# A two-helix minibinder against biotin carboxyl carrier protein

The target was the acetyl-CoA carboxylase biotin carboxyl carrier protein from Hyphomicrobiales: PCLSRPGRRSRGDGPRSRPGPGAAPERGKTHPGAVPSPMVGTAYLRPSPEAKAFVEVGSRVEVGDKLLLIEAMKTFNEIVAPRAGTVAAIFVEDGQPVEYGEALIVIE

The starting binder was this 64-residue design: SSPEEIEEEIKRLHRELQREGEEKIERLYEAGASEEEVKKEAQKIQRDIQRKIEEFEEERRAAN

The predicted pose of the binder on its target:
Amino acid sequence: PCLSRPGRRSRGDGPRSRPGPGAAPERGKTHPGAVPSPMVGTAYLRPSPEAKAFVEVGSRVEVGDKLLLIEAMKTFNEIVAPRAGTVAAIFVEDGQPVEYGEALIVIE
Amino acid sequence: SSPEEIEEEIKRLHRELQREGEEKIERLYEAGASEEEVKKEAQKIQRDIQRKIEEFEEERRAAN
């Protein structure tokens, strides 16, 4: 059997550099178009595992359009667009835990 | 208070309220409530939590 971990990290180890350019929106930062989670729970971007997501980056939405579901307290809660615009970013995946106030989606 | 401190207070308050709500829902479920009763109560609790958080947010941000 071969060694499964040959490298010691003194050399050949990829550096963990800090991001230099910060043009794209960062997860969890204040963003004017961010739609925050109103509750602690588990996020789902689609109504069922086989369905298409409610929205994708680039989708045009209007007030009240469904964006995602959050499961909490044994129920699924619809999160809807609070304003019209275009989805600029989606920060969560199906089955991802979210906290109150966590940015879920950016609408610009 | 800074905006970050106010936000942390709000998150702590929300976490406490939701934990209390989750406990109520668990008790209701263990007491044999139907799925419909559990769903209705959970929705009511979530609305109450949202209202309390919004009132707290307005109070804290208005004082700032």

The site comprised the target's loop residues Pro38, Met39, Val40, Met73, Lys74, Glu99 and Tyr100, and its strand residues Ala72, Thr75, Phe76 and Asn77. Both binder helices lay against it. All structures and binding outcomes here came from computer models, and none was measured. Each step made substitutions in the binder's parent sequence, meaning the best design up to that point, and was judged against it.

## Facing the Pro38 to Val40 loop

The first step changed Glu26 to Arg and Gln46 to Asn. Glu26 had grazed the target's Lys74, while Gln46 had packed on Met39 and hydrogen-bonded to the Pro38 backbone. The modelled complex appeared less stable than the parent's. No reliable pose emerged, but Asn may have been too short to reach the loop, and Arg may have repelled Lys74.

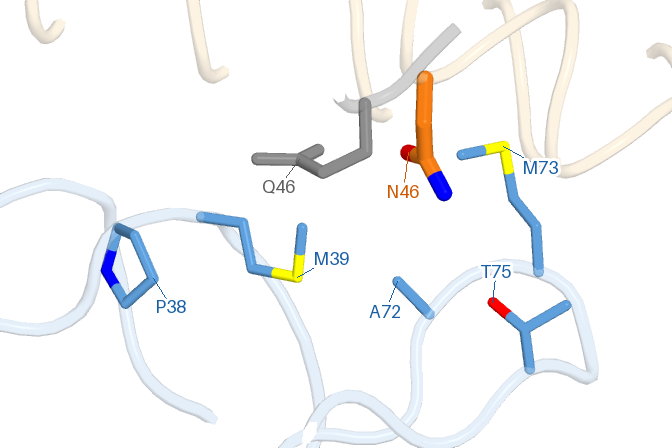
Gln46 to Asn near target Pro38, Met39 and Met73, with the old side chain gray, the new one orange and target residues blue. Only one of the repeated predictions is pictured each time, with dashes for its possible hydrogen bonds; the discussion ignores those that don't recur across predictions.

Next came Gln18 to Lys and Lys39 to Arg. Gln18 had packed on the target's Val40 and bonded to its backbone, and Lys39 had rested on Thr75. The predicted complex was likely far looser. Its placement was uncertain, though a charge beside hydrophobic Val40 was a plausible cost.

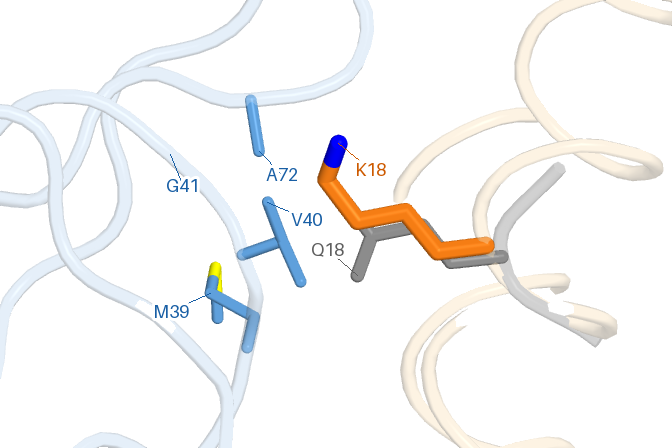
Gln18 to Lys near target Met39 and Val40, with the variant laid onto the earlier pose.

Step 3 changed Glu36, which had no steady contact, to Gly, and Gln46, lying against the target's Pro38 and Met39, to Lys. This form was predicted to grip more tightly and became the parent sequence. Lys46 gave up the Pro38 bond but packed on Met39, Met73 and Asn77 and hydrogen-bonded to Asn77. Lysine's long carbon chain can lie along methionines while its amine reaches a polar partner. That probably explained the gain, although Gly36, still out of contact, was not tested separately.

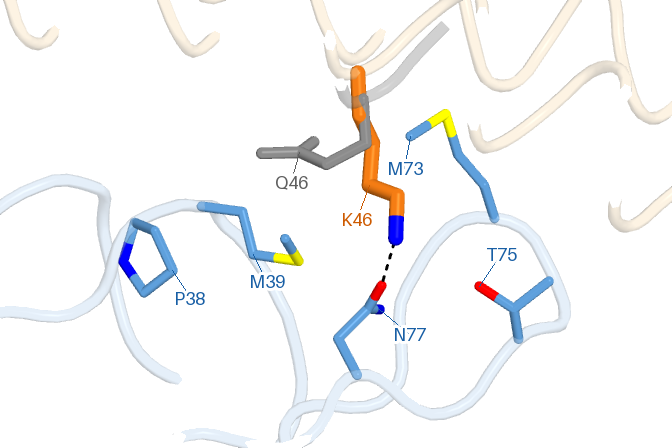
Gln46 to Lys among target Pro38, Met39, Met73, Thr75 and Asn77.

Step 4 combined His14 to Asn with Gln18 to Val. His14 had packed on the target's Met39 and Tyr100, and Gln18 had held Val40 through packing and a backbone bond. The computed verdict was strongly beneficial, and both were carried forward. Asn14 kept the packing and took over bonding to the Val40 backbone, while Val18 nestled against Met39, Val40 and Met73. The binder's Glu22 and Lys46 also gained bonds to the backbones of Met73 and Ala72, respectively. The smaller pair seemingly divided the polar and hydrophobic jobs and let the helices settle closer.

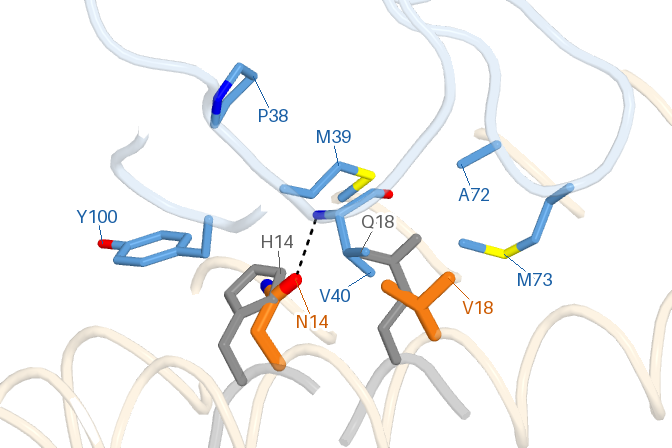
His14 to Asn and Gln18 to Val beside target Met39, Val40, Met73 and Tyr100.

Step 5 changed Asn14 to Tyr, Val18 to Met and Glu22 to Phe. The old residues had lined the target's Met39, Val40, Met73 and Tyr100, with backbone bonds at Val40 and Met73. The variant was predicted to be sharply affinity-lowering. The binder adopted a different pose, with Tyr14 out of steady contact, Met18 on Tyr100 and Phe22 on Pro36 to Pro38. The original fit probably had no room for so much bulk.

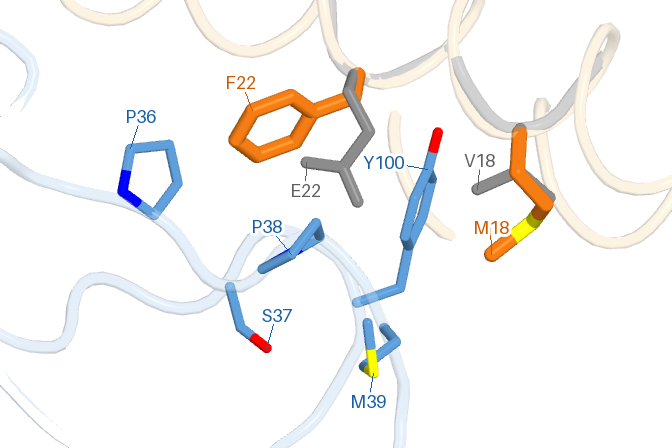
Glu22 to Phe and Val18 to Met near target Pro36 to Met39 and Tyr100, with the old binder laid onto the new pose.

Arg15 to Lys, Val18 to Ser and Glu22 to Tyr followed. Arg15 had packed on the target's Val40 and formed a salt bridge with Glu99, and the other two had both touched Met73. Predicted binding came out much weaker, with no dependable pose. Ser may have left the hydrophobic patch poorly covered, but any of the three could have contributed.

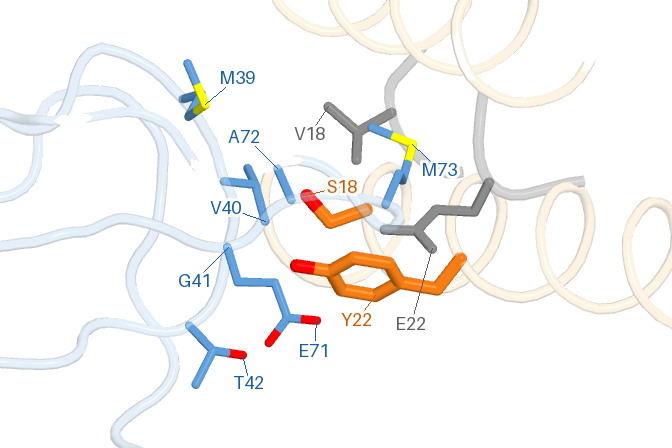
Glu22 to Tyr and Val18 to Ser near target Met39, Val40 and Met73.

## Across the site, from Asn77 to Tyr100

Step 7 changed Ala42 to Pro, Lys46 to Tyr and Glu57 to Arg. Ala42 had sat on the target's Thr75 and Glu57 had brushed Tyr100. Lys46 had spanned Met39 and Met73 while bonding to Ala72, Thr75 and Asn77. The modelled complex appeared far less stable. Tyr46 retained only Met39 packing, and the binder's Val18 left Met73, although Gln50 found the Pro38 backbone. A rigid ring apparently could not replace the amine's bonds, and Pro42, though still on Thr75, may have strained its helix.

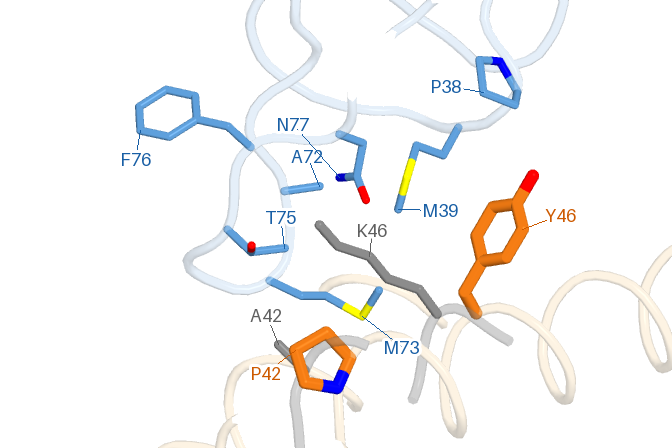
Lys46 to Tyr and Ala42 to Pro near target Met39, Ala72, Met73, Thr75 and Asn77.

Step 8 tried Asn14 to Glu and Val18 to Phe. Asn14 had bonded to the target's Val40 backbone, and Val18 had sat among Met39, Val40 and Met73. The computed complex was likely much looser and could not be placed reliably. Glu lacks Asn's side-chain hydrogen-bond donor, and Phe may have been too large.

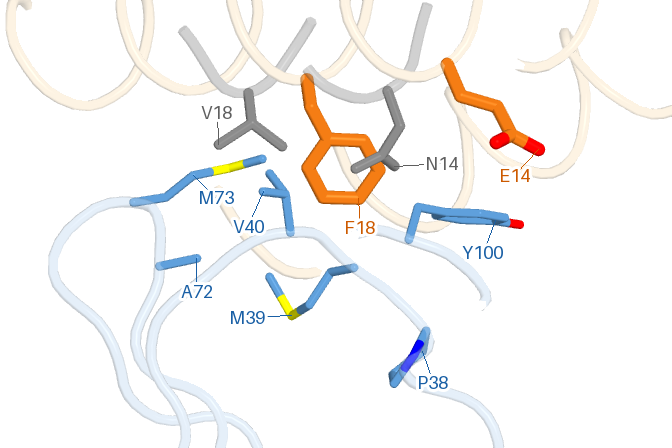
Val18 to Phe and Asn14 to Glu beside target Met39, Val40, Met73 and Tyr100.

Step 9 changed Lys11 to Arg, Ile53 to Met and Arg60 to Leu. Lys11 had skimmed the target's Tyr100, Ile53 had packed on it, and Arg60 had no steady partner. This form was expected to grip more tightly and became the parent sequence. Arg11 packed on Glu99, Met53 stayed on Tyr100, and Leu60 remained clear. The binder's Glu57 now packed on Tyr100 and hydrogen-bonded to it. Fuller enclosure of that ring may have helped, though no single substitution could be credited.

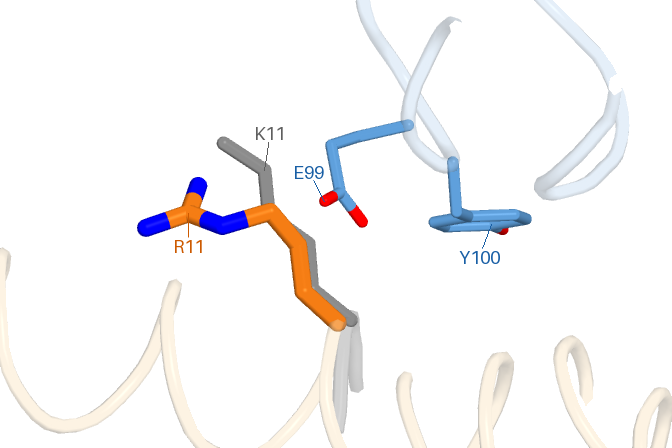
Lys11 to Arg beside target Glu99 and Tyr100.

Then came Glu22 to Asp and Glu35 to Lys. Glu22 had packed on the target's Met73 and bonded to its backbone, whereas Glu35 had no steady contact. The predicted effect was inconsequential, so the parent stayed. Asp22 traded Met73 for a salt bridge with Lys74. The binder's Val18 and Ile25 also left Met73 as Ile49 reached it, and the gains and losses perhaps cancelled.

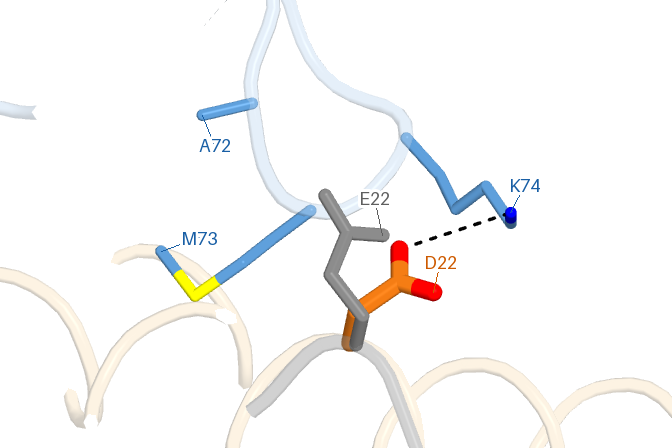
Glu22 to Asp near target Ala72, Met73 and Lys74.

Step 11 paired Val38 to Ile with Lys46 to Ser. The binder's Val38 had just reached the target's Met73, while Lys46 had bonded to Ala72, Thr75 and Asn77. The variant was computed to be affinity-lowering. Ile38 made no steady contact, Ser46 kept only a bond to Asn77, and the binder's Val18 and Ile25 slipped off Met73. Ser was probably too short to stand in for Lys.

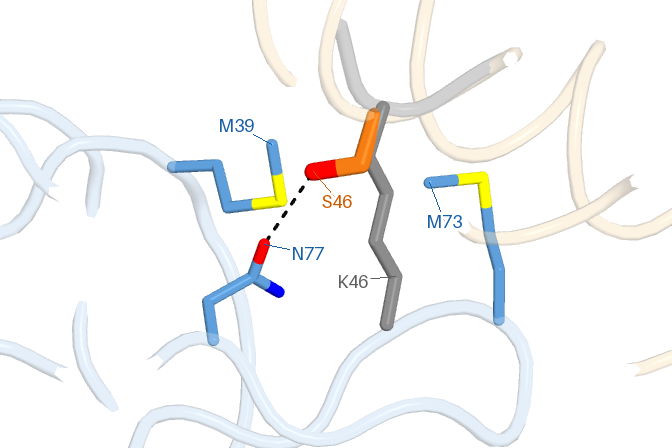
Lys46 to Ser near target Met39, Met73 and Asn77, with the old binder laid onto the new pose.

Step 12 changed Glu4 to Ala, Ile10 to Leu and Glu23 to Arg. Only Ile10 had steadily touched the target, at Tyr100. Predicted binding came out about equal, and the parent was kept. Leu10 still packed on Tyr100, suggesting that either aliphatic shape served, although the binder's Ile25 and Glu57 lost some packing.

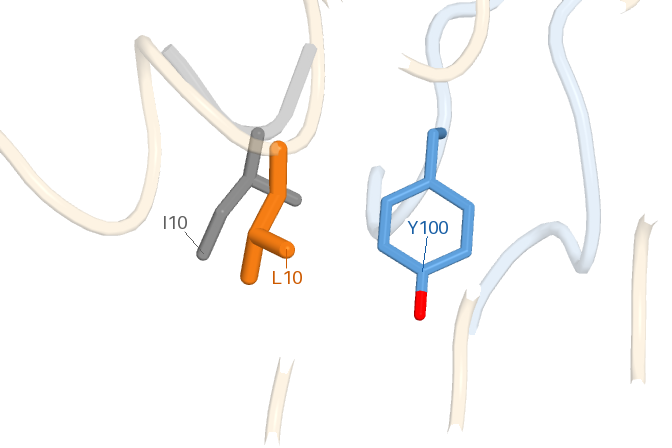
Ile10 to Leu against target Tyr100.

## Around Met73, Lys74 and Thr75

Step 13 made Asn14 to Gln, Lys46 to Arg and Gln50 to Ala. Asn14 had bonded to the target's Val40, Lys46 to Ala72, Thr75 and Asn77, and Gln50 had grazed Pro38. The modelled complex appeared less stable. Gln14 added a Pro38 backbone bond, Arg46 kept most bonds but not the one to Asn77, and Ala50 lost touch. The binder's Val18 left Met73, and Glu26 lost a salt bridge with Lys74. The longer side chains may have propped the surfaces apart.

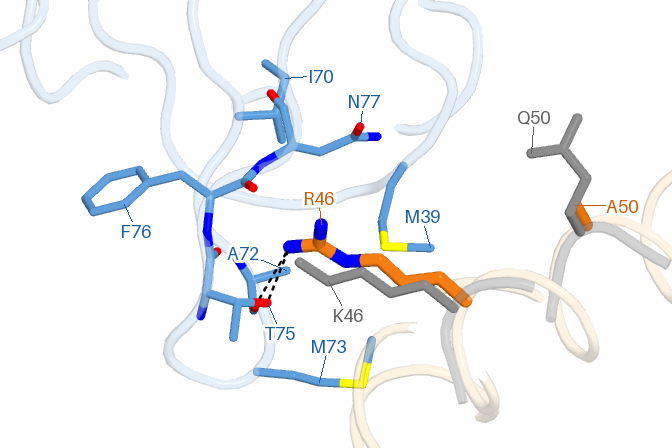
Lys46 to Arg and Gln50 to Ala near target Met39, Ala72, Met73, Thr75 and Asn77.

Next were Ala33 to Val, in the binder's loop away from the target, and Lys39 to Glu, where Lys had packed on the target's Thr75. The predicted complex was likely no different, and neither was adopted. Glu39 still packed on Thr75, so that contact seemed indifferent to charge. Some contacts with Lys74 and Thr75 lapsed elsewhere at no evident cost.

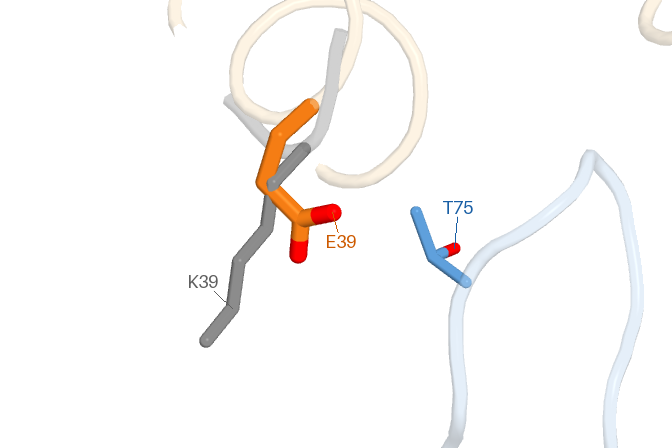
Lys39 to Glu beside target Thr75.

Step 15 changed Val18 to Ile, Glu22 to Arg and Ile49 to Arg. All had touched the target's Met73, Ile49 only lightly. This form was predicted to grip far less tightly, and no trustworthy pose resulted. Arginines near hydrophobic Met73 and positive Lys74 were plausible culprits, so the step said little about Ile18 itself.

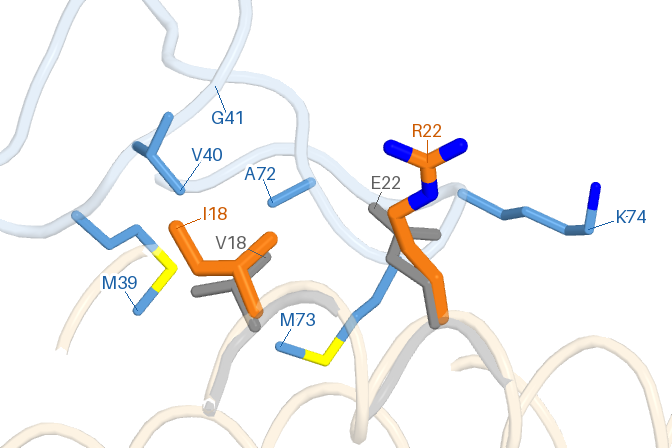
Val18 to Ile and Glu22 to Arg near target Val40, Met73 and Lys74, with the variant laid onto the earlier pose.

Step 16 combined Ser1 to Pro, at the binder's free end, with Glu22 to Asp, again replacing a residue bonded to the target's Met73 backbone. The computed verdict was detrimental. Asp22 packed on Met73 and paired with Lys74, but the binder's Val18 left Met73 and Lys46 lost its Ala72 bond. Since Asp22 had appeared in a neutral variant earlier, and Pro1 made no steady contact, the cause remained unclear.

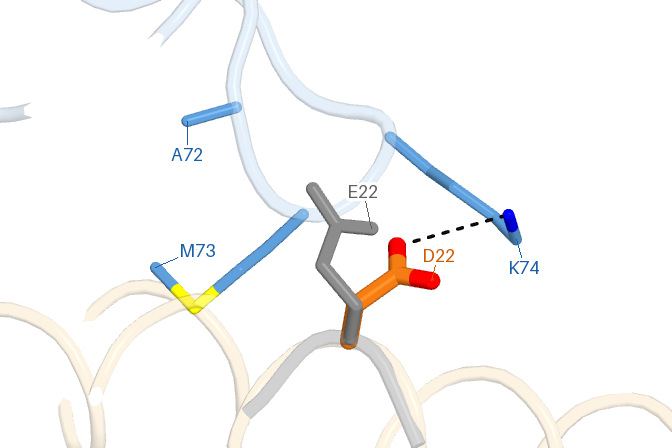
Glu22 to Asp beside target Ala72, Met73 and Lys74.

Step 17 changed Lys39 to Glu and Gln50 to Ile, residues that had rested on the target's Thr75 and brushed Pro38, respectively. The variant was predicted to be affinity-preserving, leaving the parent in place. Glu39 stayed on Thr75, Ile50 packed on Pro38 and Met39, and the binder's Gln43 bonded to Phe76 and Asn77. Losses, including Glu22's bond to Met73, may have offset these additions.

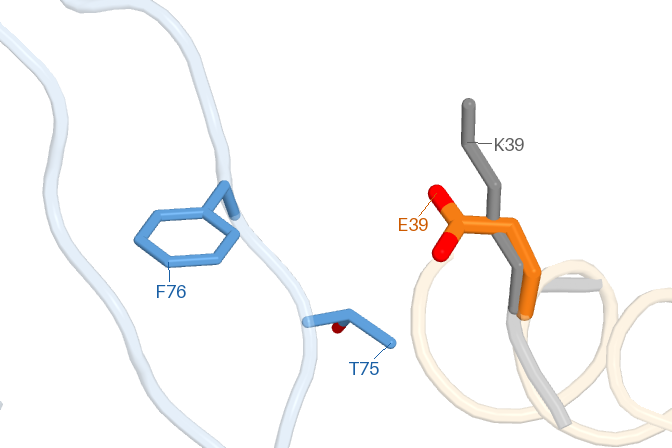
Lys39 to Glu near target Thr75 and Phe76.

Step 18 changed Asn14 to Phe, Lys46 to Glu and Met53 to Leu. Asn14 and Lys46 had supplied bonds to the target's backbone, and Met53 had packed on Tyr100. Predicted binding came out far weaker, without a credible pose. Neither Phe nor Glu has a side-chain hydrogen-bond donor, which probably mattered more than the conservative Leu.

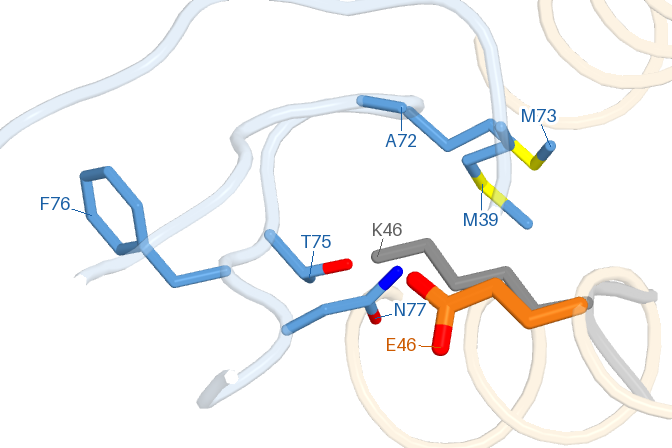
Lys46 to Glu near target Met39, Ala72, Thr75 and Asn77, with the variant laid onto the earlier pose.

## The whole interface

The best design was the one from step 9: SSPEEIEEEIRRLNRELVREGEEKIERLYEAGASEGEVKKEAQKIKRDIQRKMEEFEEELRAAN

It carried Lys11 to Arg, His14 to Asn, Gln18 to Val, Glu36 to Gly, Gln46 to Lys, Ile53 to Met and Arg60 to Leu. Its interface was modelled with confidence, and it was predicted to bind far better than the starting design.

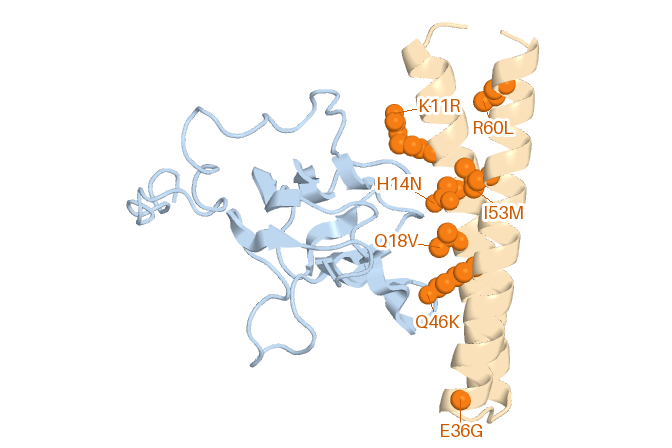
The final complex, with the target pale blue, the binder pale orange and side chains that differ from the start as orange spheres.

The predictions favored compact hydrophobic packing on the target's Met39, Val40 and Met73, framed by hydrogen bonds to exposed backbone. In the binder, that meant a small amide at 14, a small branched hydrophobe at 18, and Lys at 46 reaching Ala72, Thr75 and Asn77. Around this core, they favored Glu22 against Met73, hydrophobic residues at 10 and 53 plus Glu57 around Tyr100, and complementary charges, with Arg15 facing Glu99 and Glu26 facing Lys74. Position 39 tolerated either charge.

The models disfavored variants with aromatics at 14, 18, 22 or 46, charges at 14 or 18, arginines crowding Met73, or any tested replacement of Lys46. Because substitutions always came in groups, these preferences were inferred from combinations.